# Nanobody variants against addiction module toxin RelE

Target, RelE from Spirochaetales: MRIFKTKRFTKLSDKAGITDTDLITAAEEVNRGEYEADLGGGVFKKRVARVGAGKSGGYRVILFFRQDERLIFSYVFAKSNRGNIDDAELRAFRATAKGDLEYTEDQMNAFVKKGLYKELGA

Starting nanobody binder, numbered sequentially: QVQLVESGGALVQPGGSLRLSCAASGFTSSNGLLRWYRQAPGKEREWVAGMNVRSKGRSYEDSVKGRFTISRDDARNTVYLQMNSLKPEDTAVYYCNVYGKNDYWGQGTQVTVSS

Co-folded model of the target and the binder:
Amino acid sequence: MRIFKTKRFTKLSDKAGITDTDLITAAEEVNRGEYEADLGGGVFKKRVARVGAGKSGGYRVILFFRQDERLIFSYVFAKSNRGNIDDAELRAFRATAKGDLEYTEDQMNAFVKKGLYKELGA
Amino acid sequence: QVQLVESGGALVQPGGSLRLSCAASGFTSSNGLLRWYRQAPGKEREWVAGMNVRSKGRSYEDSVKGRFTISRDDARNTVYLQMNSLKPEDTAVYYCNVYGKNDYWGQGTQVTVSS
């Protein structure tokens, strides 16, 4: 499975202190069927804990996922700041996920070369 | 061709139990995600439960945790949703789904929880 984060997610996750190791662990858990919510259209919500923070003090990530093929981290928020994403945001995430999960491997490679995405664990 | 047929929907009293079944034909995937969704009148379809075919890892929506159990009978090619401690807010059409390279949906079965 190839794992990516968007440029926007990179900025948010860096500010939040979420490491690439944390994200790879979360992605492997999602690929095993371990996530907080399946939001439809390939969009999932996953809890990500920091070392020493505990799950209740951690973050929620929005990711796009196709089993064993591709996982793209798209957005992150602290539960203390937001309870959840709203319906309009979810519809926008579903539309974006459709594109992101349908791109060819060559298209994804080009996006990484352009700096739009960063591939994890490569 | 893959077909999914849900059954077992019924009218039940609050606190009751019900087991939904989803019979698959043409479904031979050793990989993917088996899911149950529900749709109440006037609402969007919402996720209820999922199970990874390979790892058997299971996930549940918060309001059904501890009450609902997703399972699979490989020999019968059938997915189940055991629903216990049913509440009026569980009233919906329940759909089974196979998510992977392709996305397959059943036609749904009605569950009504009412006195």

All structures and binding changes here are computed predictions, and none has been checked by measurement.

## 1. N102->Y

Q: Binder N102, in CDR3, has no steady contact with the target. Is predicted binding preserved in the N102->Y variant?

A: No, it's reduced, and the starting design remains the current lead. The variant has no reliable pose, and the contacts do not explain why.

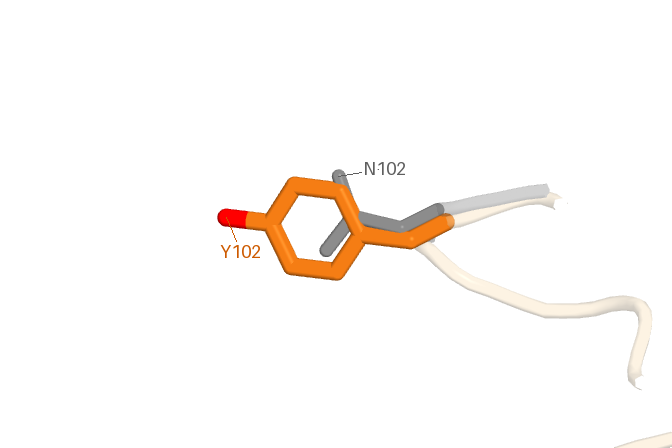
N102->Y, with no target residue near enough to draw; close-ups show old side chains in gray, new ones in orange and target residues in blue. Each close-up shows one of several predicted models, with close polar atoms joined by dashes; the text counts only contacts that most of the models share.

## 2. R54->N and R58->H

Q: In CDR2, binder R54 forms a salt bridge with target D68, while R58 grazes target G33. Do R54->N and R58->H together sacrifice predicted binding strength?

A: No, strength improves, and this variant becomes the current lead. N54 only brushes target D68, and H58 still grazes target G33. Binder G57 gains a backbone-to-backbone hydrogen bond with target R32, and binder D62 no longer lies near the like-charged target E36. These shifts may outweigh the lost salt bridge, but neither mutation can be credited alone.

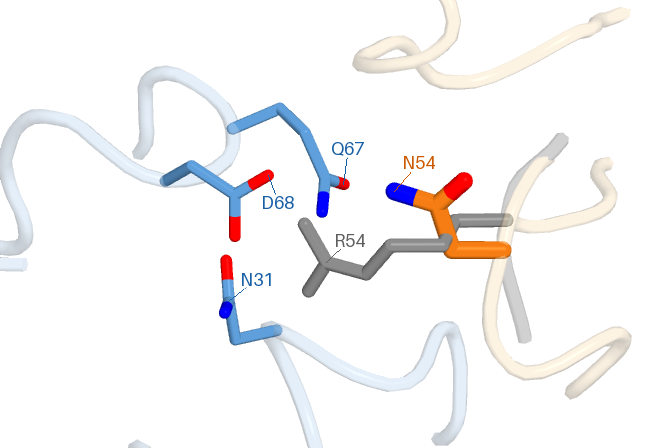
R54->N with target N31, Q67 and D68.

## 3. Y99->W

Q: Binder Y99, in CDR3, rests against target G42, F44 and F65 and hydrogen-bonds to the F65 backbone. Does Y99->W show enhanced predicted affinity over the current lead?

A: No, it is greatly diminished, and no dependable pose emerges. Tyrosine probably fits this patch by offering both a flat ring and a well-placed hydroxyl, a combination tryptophan cannot reproduce.

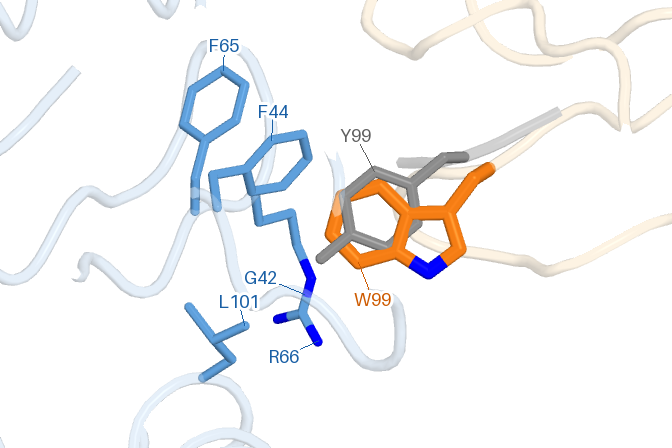
Y99->W with target G42, F44, F65, R66 and L101.

## 4. G57->A

Q: Binder G57, in CDR2, makes a backbone-to-backbone hydrogen bond with target R32. Is predicted binding preserved in the G57->A variant?

A: No, it's sharply reduced, and the binder's placement becomes uncertain. This close approach may depend on a backbone shape that glycine adopts more easily than other residues.

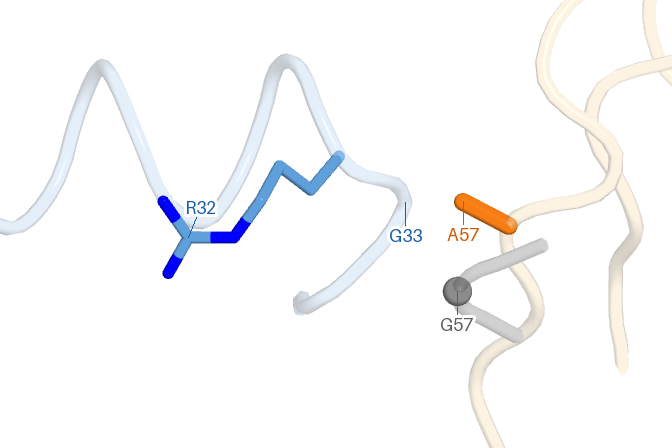
G57->A with target R32 and G33.

## 5. G50->R

Q: Binder G50, in CDR2, lightly touches target Y35. Does G50->R sacrifice predicted binding strength?

A: Yes, a great deal. No trustworthy pose is found, perhaps because a long, charged side chain has no room where glycine sits.

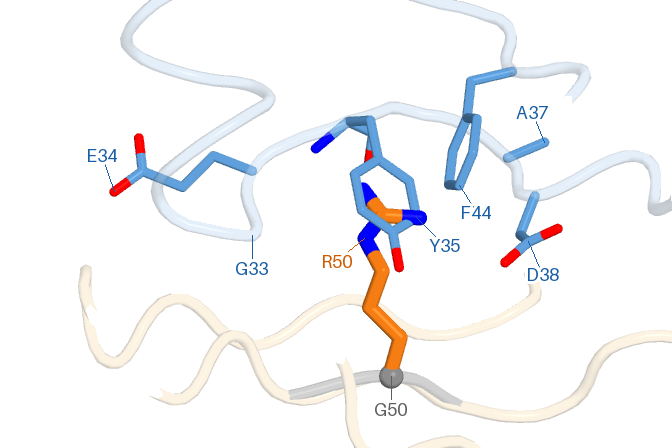
G50->R laid onto the earlier design's pose, with target G33, E34, Y35, A37, D38 and F44.

## 6. V53->I

Q: Binder V53, in CDR2, makes no lasting target contact. Does V53->I show enhanced predicted affinity over the current lead?

A: Yes, enhanced, and this variant becomes the current lead, keeping N54 and H58. I53 makes no lasting contact either, so the interface does not explain the gain. The larger hydrophobic side chain might help support the loop.

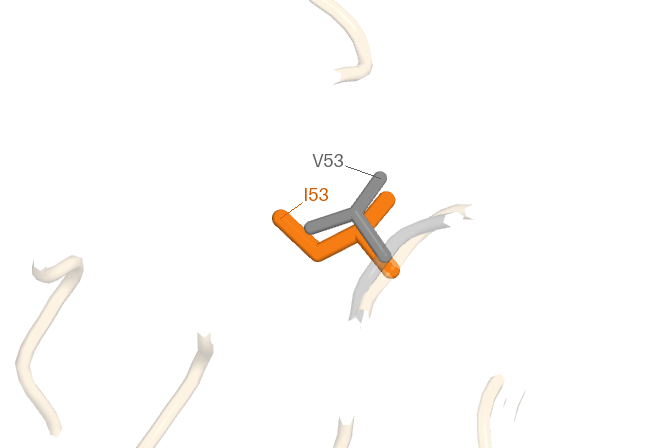
V53->I, with no target residue near enough to draw.

## 7. Y99->W

Q: With I53 in place, binder Y99 still lies against target G42, F44 and F65 and bonds to the F65 backbone. Is predicted binding preserved with Y99->W on this background?

A: No, it falls steeply, again without a reliable pose. The repeat suggests that the mismatch is local to position 99.

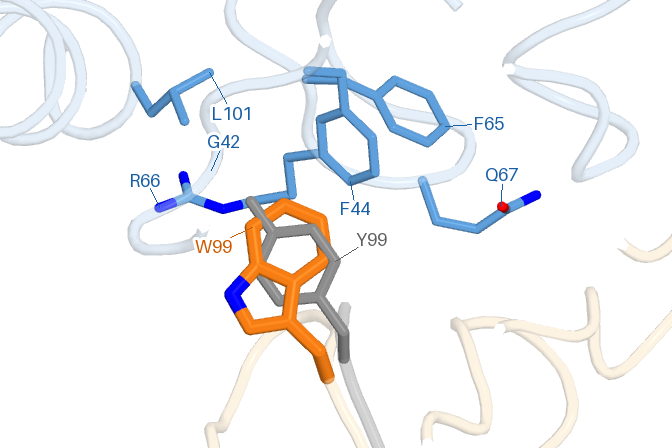
Y99->W with target G42, F44, F65, R66, Q67 and L101.

## 8. S59->V

Q: Binder S59, in CDR2, hydrogen-bonds to the backbone of target G33 and Y35 and nestles against Y35. Does S59->V sacrifice predicted binding strength?

A: Yes, heavily. Valine still meets target Y35 but loses the hydrogen bonds. Binder G57 loses its bond to target R32, and binder Y99 leaves target G42. New backbone bonds from binder G32 and L33 to target Q67 do not compensate. Serine's small hydroxyl likely anchors CDR2 to this target loop.

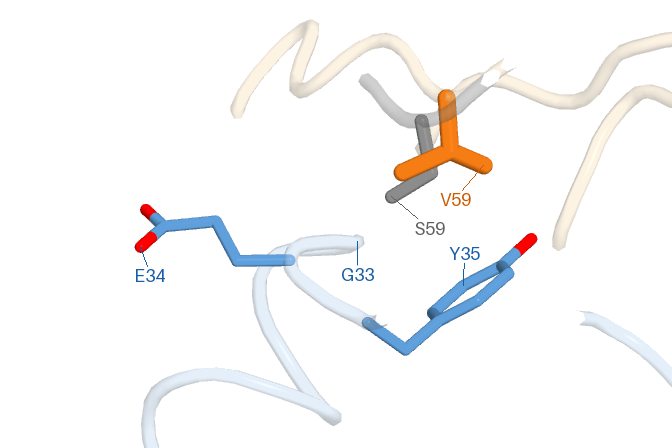
S59->V with target G33, E34 and Y35.

## 9. S55->K and S59->K

Q: In CDR2, binder S55 touches target R32 and hydrogen-bonds to its backbone, while S59 bonds to the backbone of target G33 and Y35. Do S55->K and S59->K enhance predicted affinity over the current lead?

A: No, it is much diminished, with no credible pose. Lysine at 55 could repel target R32, and lysine at 59 removes the hydroxyl, but their effects cannot be separated.

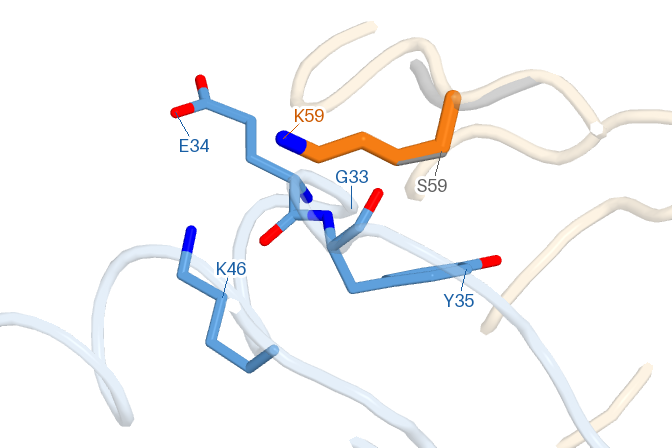
S59->K laid onto the earlier design's pose, with target G33, E34, Y35 and K46.

## 10. G32->A and G57->D

Q: Binder G32, in CDR1, skims target Q67, and binder G57 bonds to the backbone of target R32. Is predicted binding preserved with G32->A and G57->D?

A: No, it's greatly reduced, and the pose is unresolved. Losing G57 could be enough, as variant 4 suggests, though either mutation may contribute.

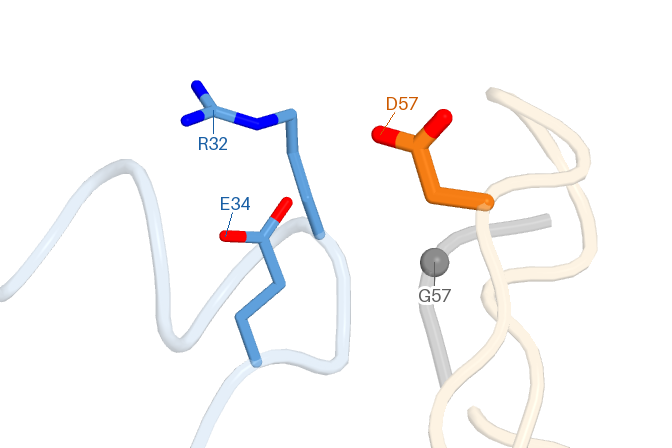
G57->D with target R32 and E34.

## 11. L33->T

Q: Binder L33, in CDR1, sits against the rings of target Y35 and F44. Does L33->T sacrifice predicted binding strength?

A: Yes, severely, and no convincing pose remains. Shorter and more polar, threonine probably cannot fill this hydrophobic space as leucine does.

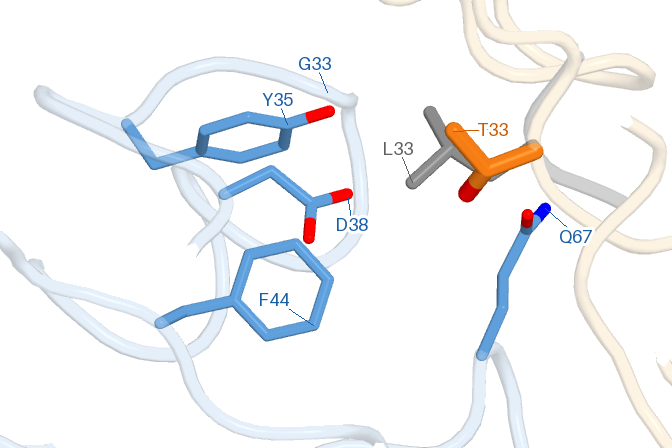
L33->T with target G33, Y35, D38, F44 and Q67.

## 12. G50->Y

Q: Binder G50 has only a glancing contact with target Y35. Does G50->Y show enhanced predicted affinity over the current lead?

A: No, it is far lower, and the complex cannot be modelled reliably. Arginine and tyrosine differ in chemistry but share bulk, which points to a lack of space.

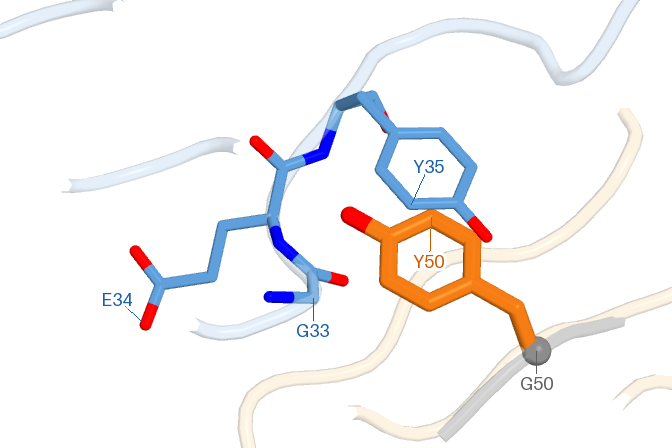
G50->Y laid onto the earlier design's pose, with target G33, E34 and Y35.

## 13. L33->W

Q: Binder L33 contacts target Y35 and F44. Is predicted binding preserved in the L33->W variant?

A: No, it's strongly reduced, with no dependable pose. Taken with the threonine result, this suggests that the site needs a hydrophobic side chain of about leucine's size.

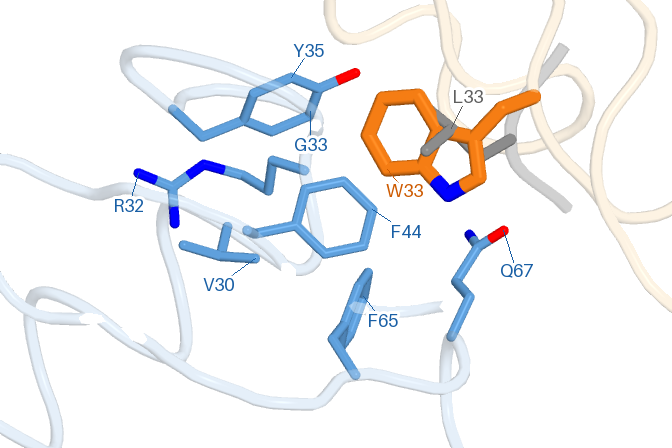
L33->W with target V30, R32, G33, Y35, F44, F65 and Q67.

## 14. Y99->L

Q: Binder Y99 covers target G42, F44 and F65 and bonds to the F65 backbone. Does Y99->L sacrifice predicted binding strength?

A: Yes, by a wide margin, and the pose is left in doubt. Neither leucine nor tryptophan has tyrosine's shape or hydroxyl, so hydrophobicity alone seems insufficient.

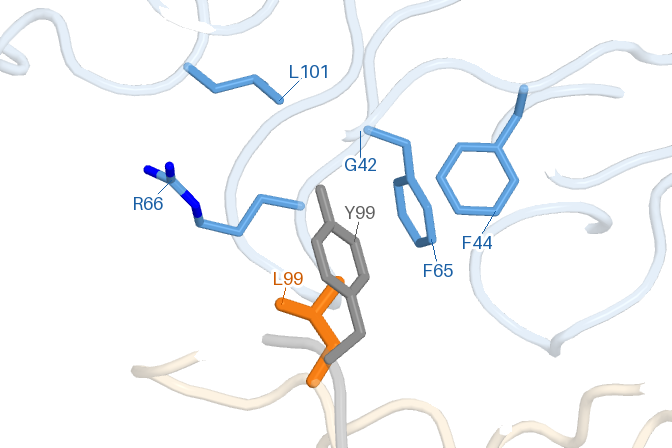
Y99->L laid onto the earlier design's pose, with target G42, F44, F65, R66 and L101.

## 15. N52->A

Q: Binder N52, in CDR2, hydrogen-bonds to the backbone of target N31 and leans on target R32. Does N52->A show enhanced predicted affinity over the current lead?

A: Yes, greatly enhanced, and this variant becomes the current lead, keeping I53, N54 and H58. A52 sits against target Q67. In CDR1, binder N31 gains hydrogen bonds to target E69 and the Q67 backbone, and the backbone of binder G32 also bonds to Q67. Binder S55 loses its bond to target R32. The smaller side chain may let CDR1 settle against the target's Q67 loop.

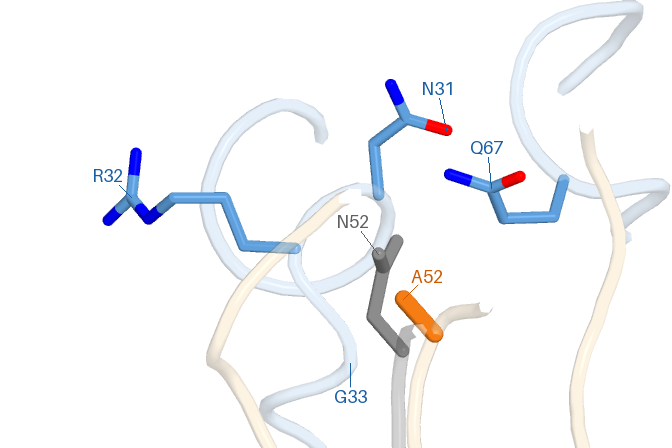
N52->A with target N31, R32, G33 and Q67.

## 16. N31->R and S59->D

Q: Binder N31 touches target D68 and hydrogen-bonds to target E69 and the Q67 backbone. Binder S59 bonds to the backbone of target G33 and Y35. Is predicted binding preserved with N31->R and S59->D?

A: No, it drops sharply, and no reliable pose appears. Both mutations replace small, neutral hydrogen-bonding residues with charged ones, and either could be responsible.

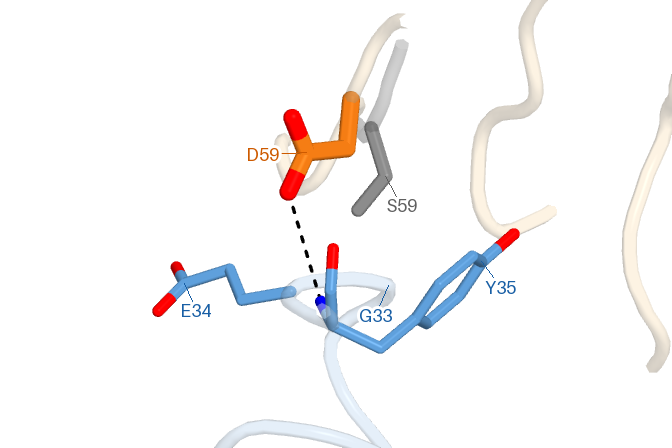
S59->D with target G33, E34 and Y35.

## 17. G57->N

Q: Binder G57 meets target R32 backbone to backbone. Does G57->N sacrifice predicted binding strength?

A: Yes, substantially. Yet N57 contacts target R32, G33 and E34, hydrogen-bonding to E34 and the R32 backbone. Binder S55 regains its bond to target R32, and binder R35 presses against target D38. However, binder H58 loses its backbone bond with target G33, and binder L33 leaves target F65. The added side chain may win local contacts by disturbing the wider fit.

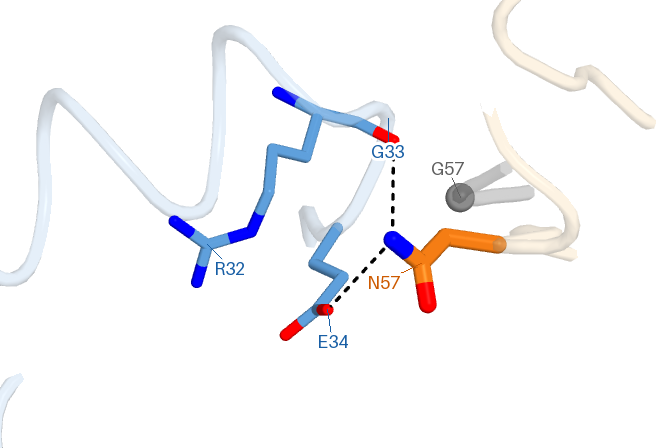
G57->N with target R32, G33 and E34.

## 18. G57->S

Q: Binder G57 holds the backbone of target R32. Does G57->S show enhanced predicted affinity over the current lead?

A: No, it is far weaker, and its placement is uncertain. Alanine, asparagine and serine each fare poorly alone, suggesting that this position needs glycine's flexibility or lack of bulk.

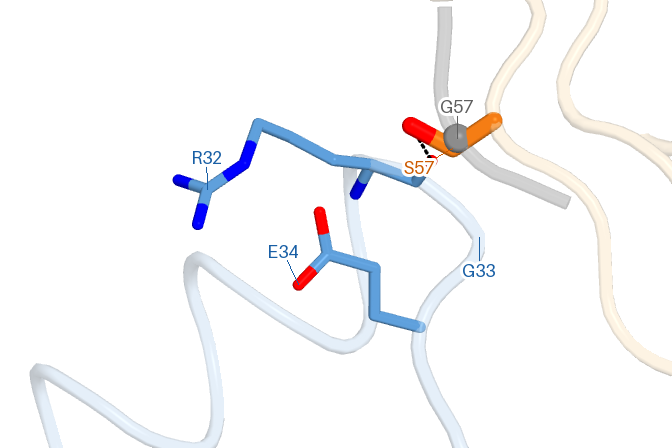
G57->S with target R32, G33 and E34.

## 19. G32->A

Q: The backbone of binder G32 now hydrogen-bonds to target Q67. Is predicted binding preserved with G32->A alone?

A: No, it's much reduced. A32 only grazes target Q67. Binder N31 loses its bonds to target Q67 and E69, and binder N54 loses its bond to Q67, although binder S55 regains its bond to target R32. A methyl group appears enough to unseat CDR1.

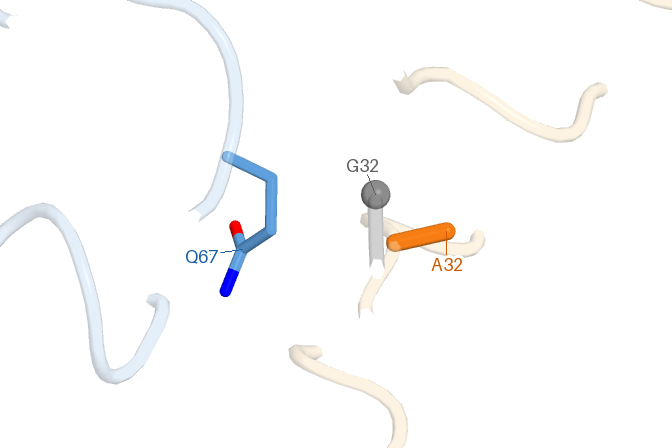
G32->A with target Q67.

## What this target wants from a binder

The best design is variant 15, which carries N52->A, V53->I, R54->N and R58->H and is predicted to bind far better than the start, with a confidently modelled interface.

Final sequence: QVQLVESGGALVQPGGSLRLSCAASGFTSSNGLLRWYRQAPGKEREWVAGMAINSKGHSYEDSVKGRFTISRDDARNTVYLQMNSLKPEDTAVYYCNVYGKNDYWGQGTQVTVSS

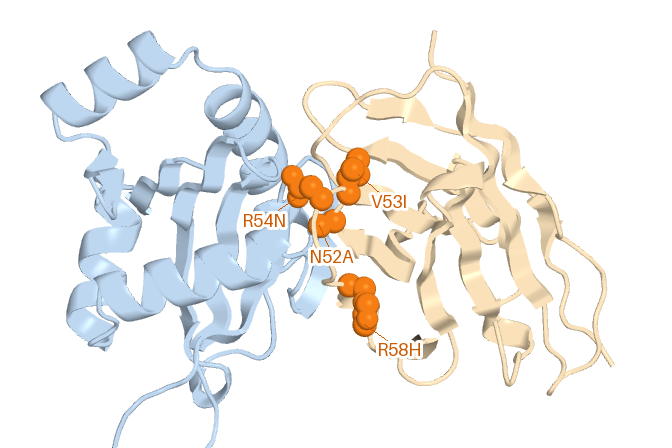
The final complex, with the target in pale blue, the binder in pale orange and side chains that differ from the start as orange spheres.

The predictions favor a closely fitted hydrophobic center. Binder L33 contacts target Y35, F44, F65 and Q67, while binder Y99 lies against target G42 and F44 and bonds to the F65 backbone. Binder R35 and Y37 engage target D38, and binder W47 covers target Y35, A37 and D38, though these framework and CDR1 contacts are untested by mutation.

Around that center, the predictions favor small residues and hydrogen bonds. Binder G57, H58 and S59 follow the target backbone at R32, G33 and Y35. Binder N31, G32 and N54 bond to the target's Q67 to E69 stretch, with alanine preferred over asparagine at binder position 52. Isoleucine is favored at binder position 53 without a direct contact.

They disfavor replacing binder G32 or G57, adding bulk at G50, resizing L33, or giving up Y99 or the S59 hydroxyl. Tyrosine at binder position 102 is also disfavored, for reasons the contacts leave open.